The target was the Gnk2-homologous domain of cysteine-rich repeat secretory protein 1 from Arabidopsis thaliana: DQGPFVTWTSYDTTLYQFYFINTVEYRMDRLIQEAYSSSSYFAEETYHVSYLGEVYDLNGLVQCTPDLNQYDCYRCLKSAYNETKDCCYGKRFALVYSSNCMLTYKATFL

The starting binder was an antibody Fv, made of heavy (HC) and light (LC) variable domains: VH: EVQLVQSGAEVKKPGSSVKVSCKASGGTSKVYRISWVRQAPGQGLEWMGGIYPILGAANYAQKFQGRVTITADESTSTAYMELSSLRSEDTAVYYCARDDFGRSPGFIWGQGTLVTVSS VL: NFMLTQPHSVSESPGKTVTISCTRSSGSIGDSLVYWYQQRPGSAPTTVIYRNSKRPSGVPDRFSGSIDSSSNSASLTISGLKTEDEADYYCQSFDARTKGFVFGGGTKLTVL

Predicted structure:
Amino acid sequence: DQGPFVTWTSYDTTLYQFYFINTVEYRMDRLIQEAYSSSSYFAEETYHVSYLGEVYDLNGLVQCTPDLNQYDCYRCLKSAYNETKDCCYGKRFALVYSSNCMLTYKATFL
Amino acid sequence: EVQLVQSGAEVKKPGSSVKVSCKASGGTSKVYRISWVRQAPGQGLEWMGGIYPILGAANYAQKFQGRVTITADESTSTAYMELSSLRSEDTAVYYCARDDFGRSPGFIWGQGTLVTVSS
Amino acid sequence: NFMLTQPHSVSESPGKTVTISCTRSSGSIGDSLVYWYQQRPGSAPTTVIYRNSKRPSGVPDRFSGSIDSSSNSASLTISGLKTEDEADYYCQSFDARTKGFVFGGGTKLTVL
Repeated sequence: DQGPFVTWTSYDTTLYQFYFINTVEYRMDRLIQEAYSSSSYFAEETYHVSYLGEVYDLNGLVQCTPDLNQYDCYRCLKSAYNETKDCCYGKRFALVYSSNCMLTYKATFL
Repeated sequence: EVQLVQSGAEVKKPGSSVKVSCKASGGTSKVYRISWVRQAPGQGLEWMGGIYPILGAANYAQKFQGRVTITADESTSTAYMELSSLRSEDTAVYYCARDDFGRSPGFIWGQGTLVTVSS
Repeated sequence: NFMLTQPHSVSESPGKTVTISCTRSSGSIGDSLVYWYQQRPGSAPTTVIYRNSKRPSGVPDRFSGSIDSSSNSASLTISGLKTEDEADYYCQSFDARTKGFVFGGGTKLTVL
């Protein structure tokens, strides 16, 4: 359907993994909604995290190829995010892409 | 718009190594892939490997595993390809190429670098 | 790994139509998108077809691309052939399993 997806990850985690996972879910959902509803099919942000002494920037970026309609862009990005739950759960870095879309996030410690 | 400019032609002896650079200018994408593709005289295009600069991770075609090293320096927007244990059949034009995961129409190519391996 | 096989050469007269095939050896041609590159002597390749059938800006509409699942192949078709179309043409696809690109062997197009 929206695959096959290629995945890359790191082996490093954050100290508070559930907080990280929930933060990623929230921020990536916002980026996905911004991207598919824009004419550029592109969204990115740097989100600062400070939690119980752990401090980092969460960089997120999502994009679709311009030939998709909005529904297919949304579907592709949601599917790519779902792939991160298999490849990359709790890890600091994920890059997931297919022929039609790409999603990435990275925690960079300050 | 992205432009890729490669280092100049090289003449090498068998058994030595060569390192070709590929400097990017322009472009708006922050996540992209740089591939290296070679072409021996009168022959076809052959993908050697590529790198995702955001990861610093490279992967290689099986044929070149162990002889090629691809790296990137994000601070200078430059990728490198080093090929070791050179043989005469490594004489070729070496291209770098960039893609942005389908947002642009295919590869954007550098001008190519001729590497001549002769005894 | 799969291979992409092209005819070594094709020739045709100006004004006529030529088709260059690109046959995938294993797996389905539809598993990934096909790109076509034109290369003139002494120059880097340039894209003439991307994502199976799309033309970049500046490429004439006499260039077209198609996929045929039954023969497991892609085709580049050039109609209204002109002498400036004389070049080498390469198909390319991506192999998600190896995370690597695959090029066809190339086709020399001669316009007589």

The site lay across the target's strands, where Val6, Trp8, Leu61, Phe93, Leu95, Tyr97 and Met102 formed a largely hydrophobic surface. Nearby loops carried the polar Thr65, Asp67, Ser99 and Asn100. Binder residues are marked HC or LC here, and unmarked ones belong to the target. Numbering runs sequentially along each chain, without an antibody scheme.

All structures and binding outcomes were computed, and none was measured.

## Round 1: Two light-chain lysines

LC Lys54→Tyr replaced a salt bridge partner of Asp67. LC Lys99→Trp replaced a side chain that lay against Val6 and Trp8 and hydrogen-bonded to the Thr7 backbone.

Once both substitutions were made, the predicted interaction was badly undermined. No reliable pose emerged to explain why, and the starting design was kept.

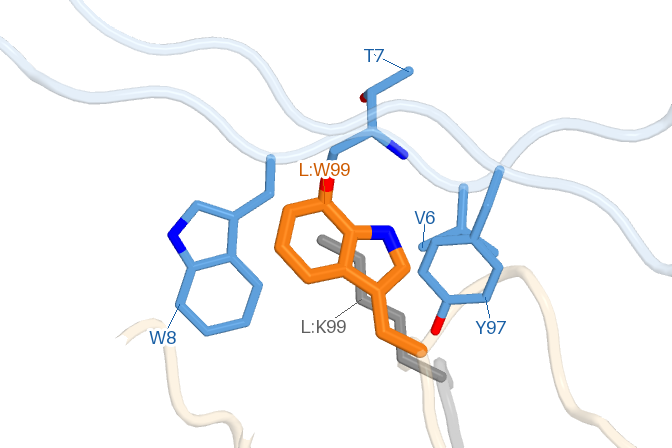
LC Lys99→Trp, with the old side chain gray, the new one orange, and target residues Val6, Thr7, Trp8 and Tyr97 blue. Here and below, any dashes link polar atoms that lie close in one sampled model; a bond that most other predictions lack is treated as absent in the text.

## Round 2: Two aspartates

HC Asp100→Leu came with LC Asp31→Arg. The first aspartate had a backbone hydrogen bond to Gln63, while the second only grazed Pro4.

The prediction placed this variant about level with the start, and it was not kept. HC Leu100 retained the bond, which needed no particular side chain. LC Arg31 made backbone hydrogen bonds with Asp1 and Gly3, perhaps too peripheral to matter.

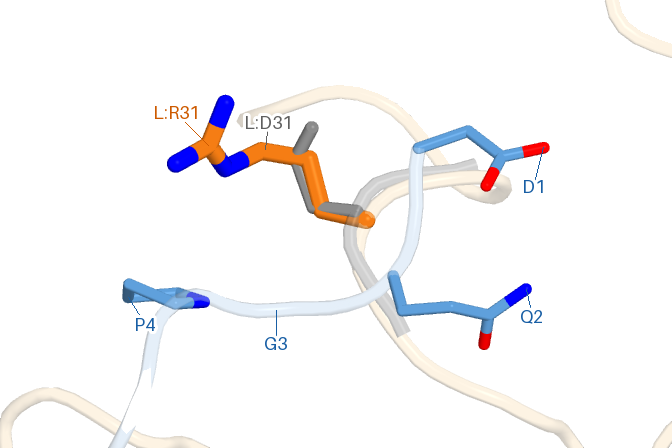
LC Asp31→Arg beside Asp1, Gln2, Gly3 and Pro4.

## Round 3: HC 31 and LC 99

HC Val31→Tyr enlarged a residue touching Leu61 and Met102, while LC Lys99→Val shortened the one beside Val6, Thr7 and Trp8.

With these introduced, the modelled interaction weakened sharply, and both were dropped. The binder's placement was too uncertain to interpret.

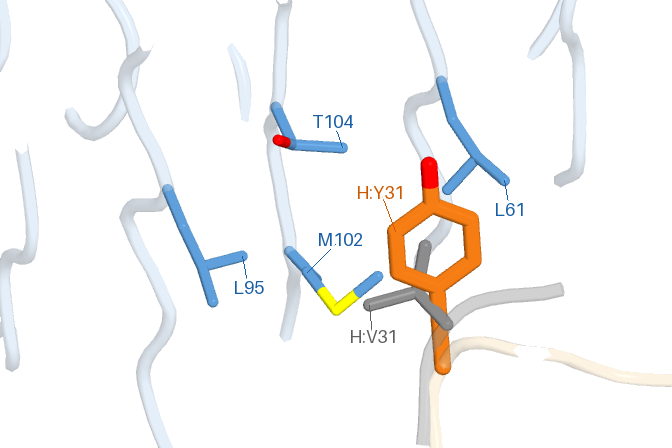
HC Val31→Tyr among Leu61, Leu95, Met102 and Thr104.

## Round 4: HC 33 and LC 34

HC Arg33→Leu changed a residue that leaned on Tyr97 and hydrogen-bonded to it. LC Val34→Phe changed one with no consistent target contact.

Put simply, the binder was predicted to stick less tightly, so the pair was set aside. Neither new residue engaged the target steadily. HC Tyr52 gained Met102 but lost Trp8, Leu95 and its own hydrogen bond to Tyr97, suggesting that the disturbance had spread.

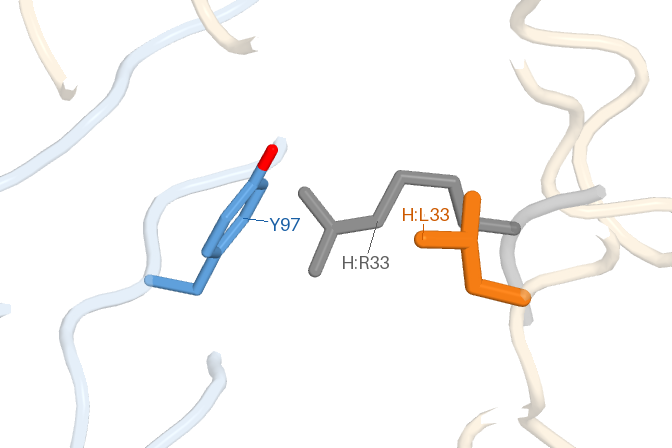
HC Arg33→Leu next to Tyr97.

## Round 5: LC 33 and LC 99

LC Leu33→Tyr altered a contact with Ser99, and LC Lys99→Glu reversed the charge beside Val6, Thr7 and Trp8.

Together they severely undermined the computed interaction and were discarded. Glutamate cannot donate a hydrogen bond as lysine does, but without a trustworthy pose that explanation remained a guess.

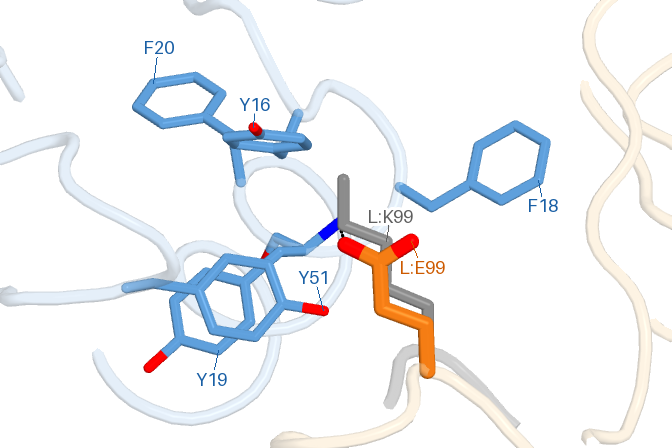
LC Lys99→Glu with Tyr16, Phe18, Tyr19, Phe20 and Tyr51, the old binder overlaid on the new pose.

## Round 6: HC 52 and LC 99

HC Tyr52→Phe removed the hydroxyl bonded to Tyr97 from a ring touching Trp8, Leu95 and Tyr97. LC Lys99→Leu removed the amine near the Thr7 backbone.

Modelling ranked the variant far below the start, which stayed in place. No dependable pose was found, though hydrophobic bulk may have been a poor substitute for one or both polar groups.

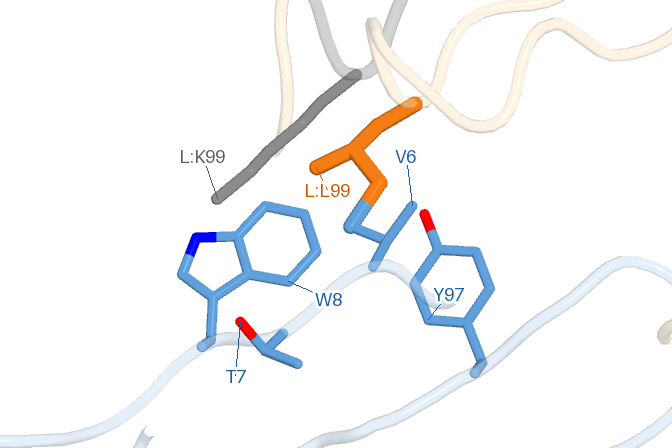
LC Lys99→Leu beside Val6, Thr7, Trp8 and Tyr97.

## Round 7: Two positions in CDR-H2

HC Leu55→Phe and HC Ala57→Val enlarged two residues resting on Trp8. The leucine had also touched Phe93.

Once they were introduced, the predicted interaction strengthened, making this the best design so far. HC Phe55 left Trp8 and covered Phe93, Leu95 and Thr104, while HC Val57 stayed against Trp8. Fuller coverage of the hydrophobic strands probably outweighed the backbone hydrogen bonds lost at HC Ile54 and HC Asp100, although neither substitution was tested alone.

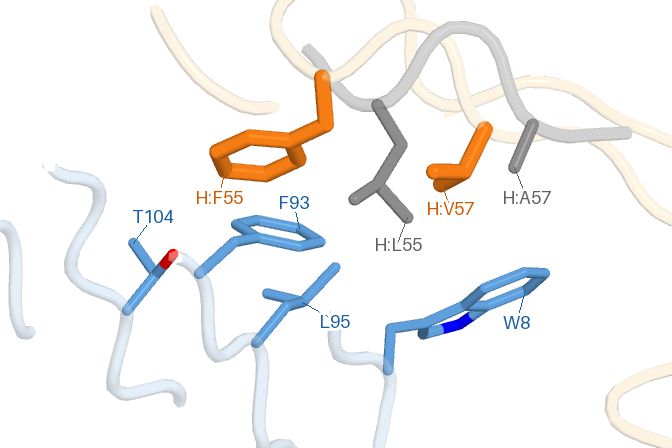
HC Leu55→Phe and HC Ala57→Val with Trp8, Phe93, Leu95 and Thr104.

## Round 8: Two methionines

HC Phe101→Met replaced a ring lying against Tyr97 and Met102. LC Lys99→Met put an uncharged chain in place of the Thr7 backbone's partner.

This binder was expected to stick far less tightly and was dropped, with no credible pose to inspect. Tryptophan, valine, glutamate, leucine and methionine at LC 99 had now all shared that fate. Each came with another substitution, but losing the lysine was the likeliest common cause.

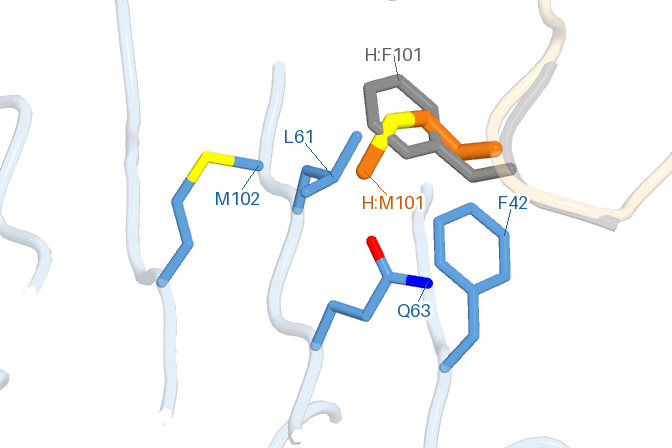
HC Phe101→Met with Phe42, Leu61, Gln63 and Met102, the old binder overlaid on the new pose.

## Round 9: Around Tyr97

HC Arg33→Met replaced a hydrogen-bond partner of Tyr97, and LC Phe94→Tyr added a hydroxyl to a ring touching Val6 and Tyr97.

With both made, the modelled interaction was heavily undermined, and neither was kept. LC Tyr94 hydrogen-bonded to Tyr97 but no longer packed against it, and HC Met33 found no lasting contact. As in round 4, a nonpolar residue seemed unable to do the arginine's job.

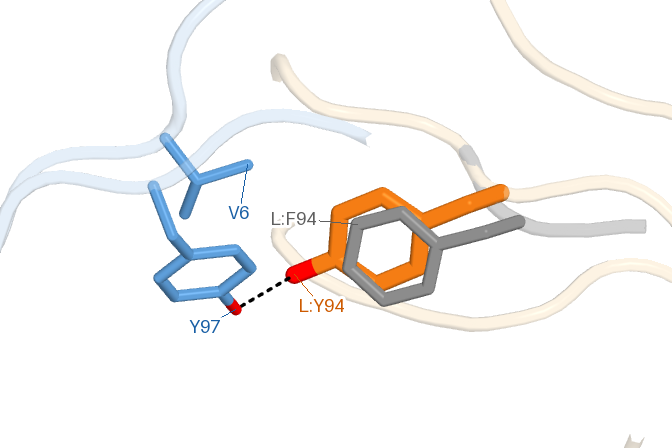
LC Phe94→Tyr beside Val6 and Tyr97.

## Round 10: Both CDR3 loops

HC Gly102→Leu added a side chain where glycine had brushed Thr65 and Pro66. LC Ala96→Trp enlarged a residue touching Pro4.

The calculation put this variant roughly level with the best design so far, which was retained. HC Leu102 reached Gln63, Cys64, Thr65, Asn100 and Cys101, and LC Trp96 spread over Pro4, Val6 and Tyr97 through Ser99. Losses elsewhere, including the salt bridge from HC Lys30 to Glu44, may have offset the added packing.

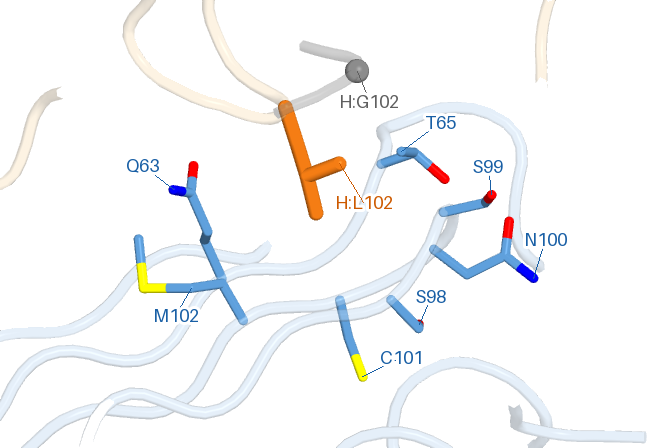
HC Gly102→Leu with Gln63, Thr65 and Ser98 through Met102.

## Round 11: Two small hydroxyls

HC Val57→Thr made a contact with Trp8 more polar, and HC Gly102→Ser changed the glycine skimming Thr65 and Pro66.

Once these were in, the computed interaction weakened greatly, and they were discarded. HC Thr57 still touched Trp8, HC Ser102 hydrogen-bonded to the Ser99 backbone, and HC Val31 lost Leu61. Such modest shifts hardly explained the drop, though burying hydroxyls may have been costly.

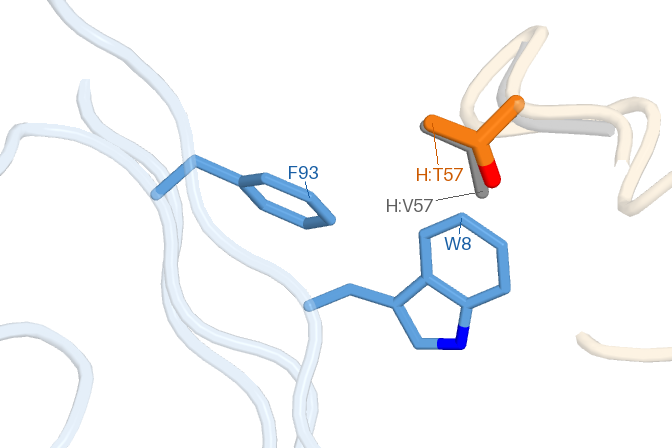
HC Val57→Thr beside Trp8 and Phe93.

## Round 12: Both CDR1 loops

HC Lys30→Arg changed the salt bridge partner of Glu44, and LC Leu33→Tyr revisited the contact with Ser99.

In short, the binder was predicted to stick more tightly, and it became the best design so far. HC Arg30 preserved the salt bridge, while LC Tyr33 kept Ser99 and added a hydrogen bond to Asn100, plausibly suiting that polar loop. The pair shared the credit, but the result suggested that LC Glu99 had been the problem in round 5.

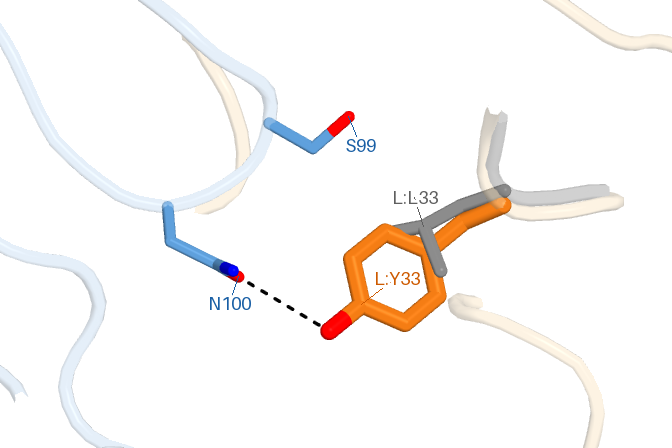
LC Leu33→Tyr beside Ser99 and Asn100.

## Round 13: HC 55 and HC 103

HC Phe55→Leu removed the ring then covering Phe93, Leu95, Met102 and Thr104. HC Arg103→Tyr replaced a residue that hydrogen-bonded to the Ser40 and Cys64 backbones and lay along Gln63 and Pro66.

These substitutions deeply undermined the predicted interaction and were not carried forward. HC Leu55 touched Trp8, Phe93 and Leu95. HC Tyr103 kept the arginine's contacts except the Cys64 bond, and HC Arg33 lost its bond to Tyr97. A single hydroxyl probably could not bridge backbone groups as arginine had, though the smaller leucine may also have contributed.

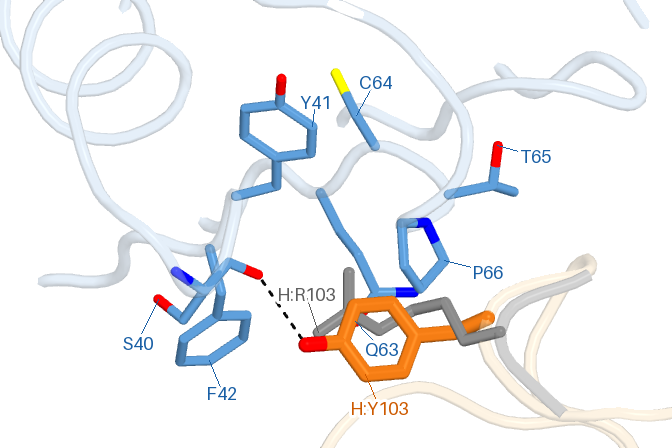
HC Arg103→Tyr with Ser40 through Phe42 and Gln63 through Pro66.

## Round 14: HC 57 and LC 33

HC Val57→Thr, at the Trp8 contact, was now paired with LC Tyr33→Asp, at the contact with Ser99 and Asn100.

The prediction placed them far below the best design so far, so both were dropped. HC Thr57 remained on Trp8, but the shorter LC Asp33 scarcely reached Ser99 and lost the Asn100 bond. Both threonine variants had fared badly, hinting that Trp8 preferred a nonpolar neighbor.

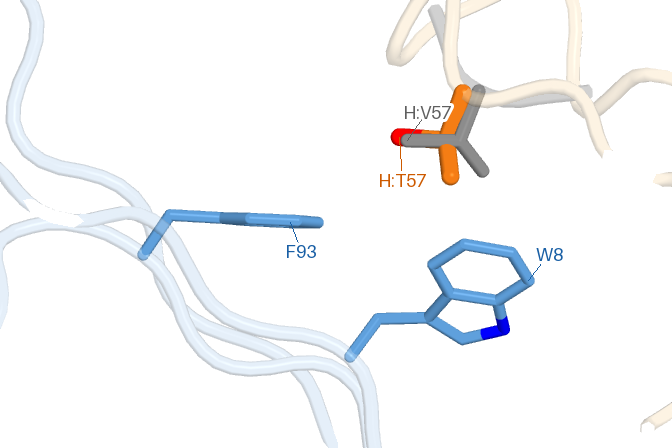
HC Val57→Thr with Trp8 and Phe93.

## Round 15: HC 54 and LC 100

HC Ile54→Phe and LC Gly100→Arg changed two residues that had no persistent target contact at this stage.

Once they were introduced, the modelled interaction strengthened, and both were kept. HC Phe54 lay against the target's Asn59 and Lys106, with a backbone hydrogen bond to the latter. HC Phe55 also reached Lys106, and HC Tyr52 gained a hydrogen bond to Trp8, although HC Arg30 lost Glu44. Broader CDR-H2 packing was a plausible cause. LC Arg100 made no steady contact but could have helped indirectly.

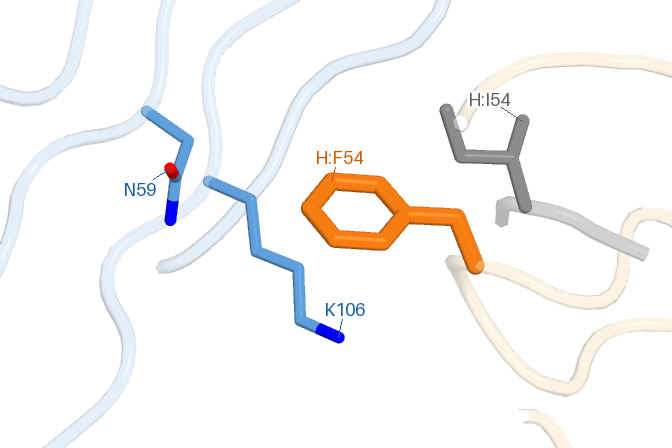
HC Ile54→Phe beside the target's Asn59 and Lys106.

## What this target wants

The best design overall came from round 15. It had a confidently predicted interface and ranked far above the start, carrying HC Lys30→Arg, HC Ile54→Phe, HC Leu55→Phe, HC Ala57→Val, LC Leu33→Tyr and LC Gly100→Arg.

Its sequence was: VH: EVQLVQSGAEVKKPGSSVKVSCKASGGTSRVYRISWVRQAPGQGLEWMGGIYPFFGVANYAQKFQGRVTITADESTSTAYMELSSLRSEDTAVYYCARDDFGRSPGFIWGQGTLVTVSS VL: NFMLTQPHSVSESPGKTVTISCTRSSGSIGDSYVYWYQQRPGSAPTTVIYRNSKRPSGVPDRFSGSIDSSSNSASLTISGLKTEDEADYYCQSFDARTKRFVFGGGTKLTVL

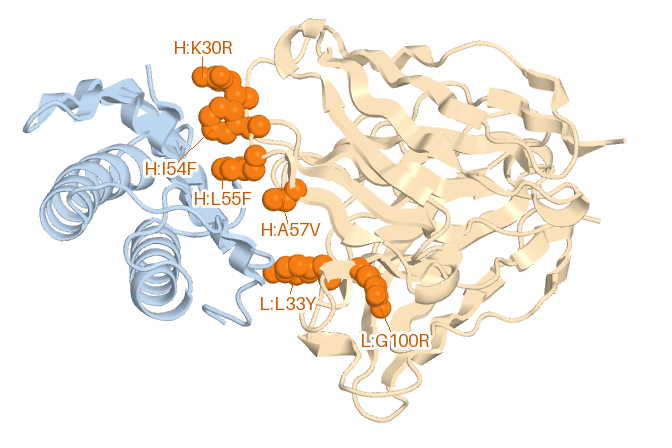
The whole final complex, with the target pale blue, the binder pale orange and side chains that differ from the start as orange spheres.

Because substitutions came in pairs, preferences at single positions remain inferences. Over the strands, the predictions favored aromatic rings at HC 52, HC 54, HC 55, HC 101 and LC 94, with compact, nonpolar valines at HC 31 and HC 57.

They also favored well-placed hydrogen-bond donors: LC Lys99 at the Thr7 backbone, HC Arg33 and HC Tyr52 at Tyr97, HC Arg103 at the Ser40, Tyr41 and Cys64 backbones, and LC Tyr33 at Asn100. LC Arg51, never varied, supplied a salt bridge to Asp67, with LC Lys54 alongside.

The predictions argued most consistently against replacing LC Lys99, and also against nonpolar residues at HC 33 and threonine at HC 57. Extra contacts alone did not ensure a gain. The favored designs extended their packing while keeping those hydrogen-bond donors in place.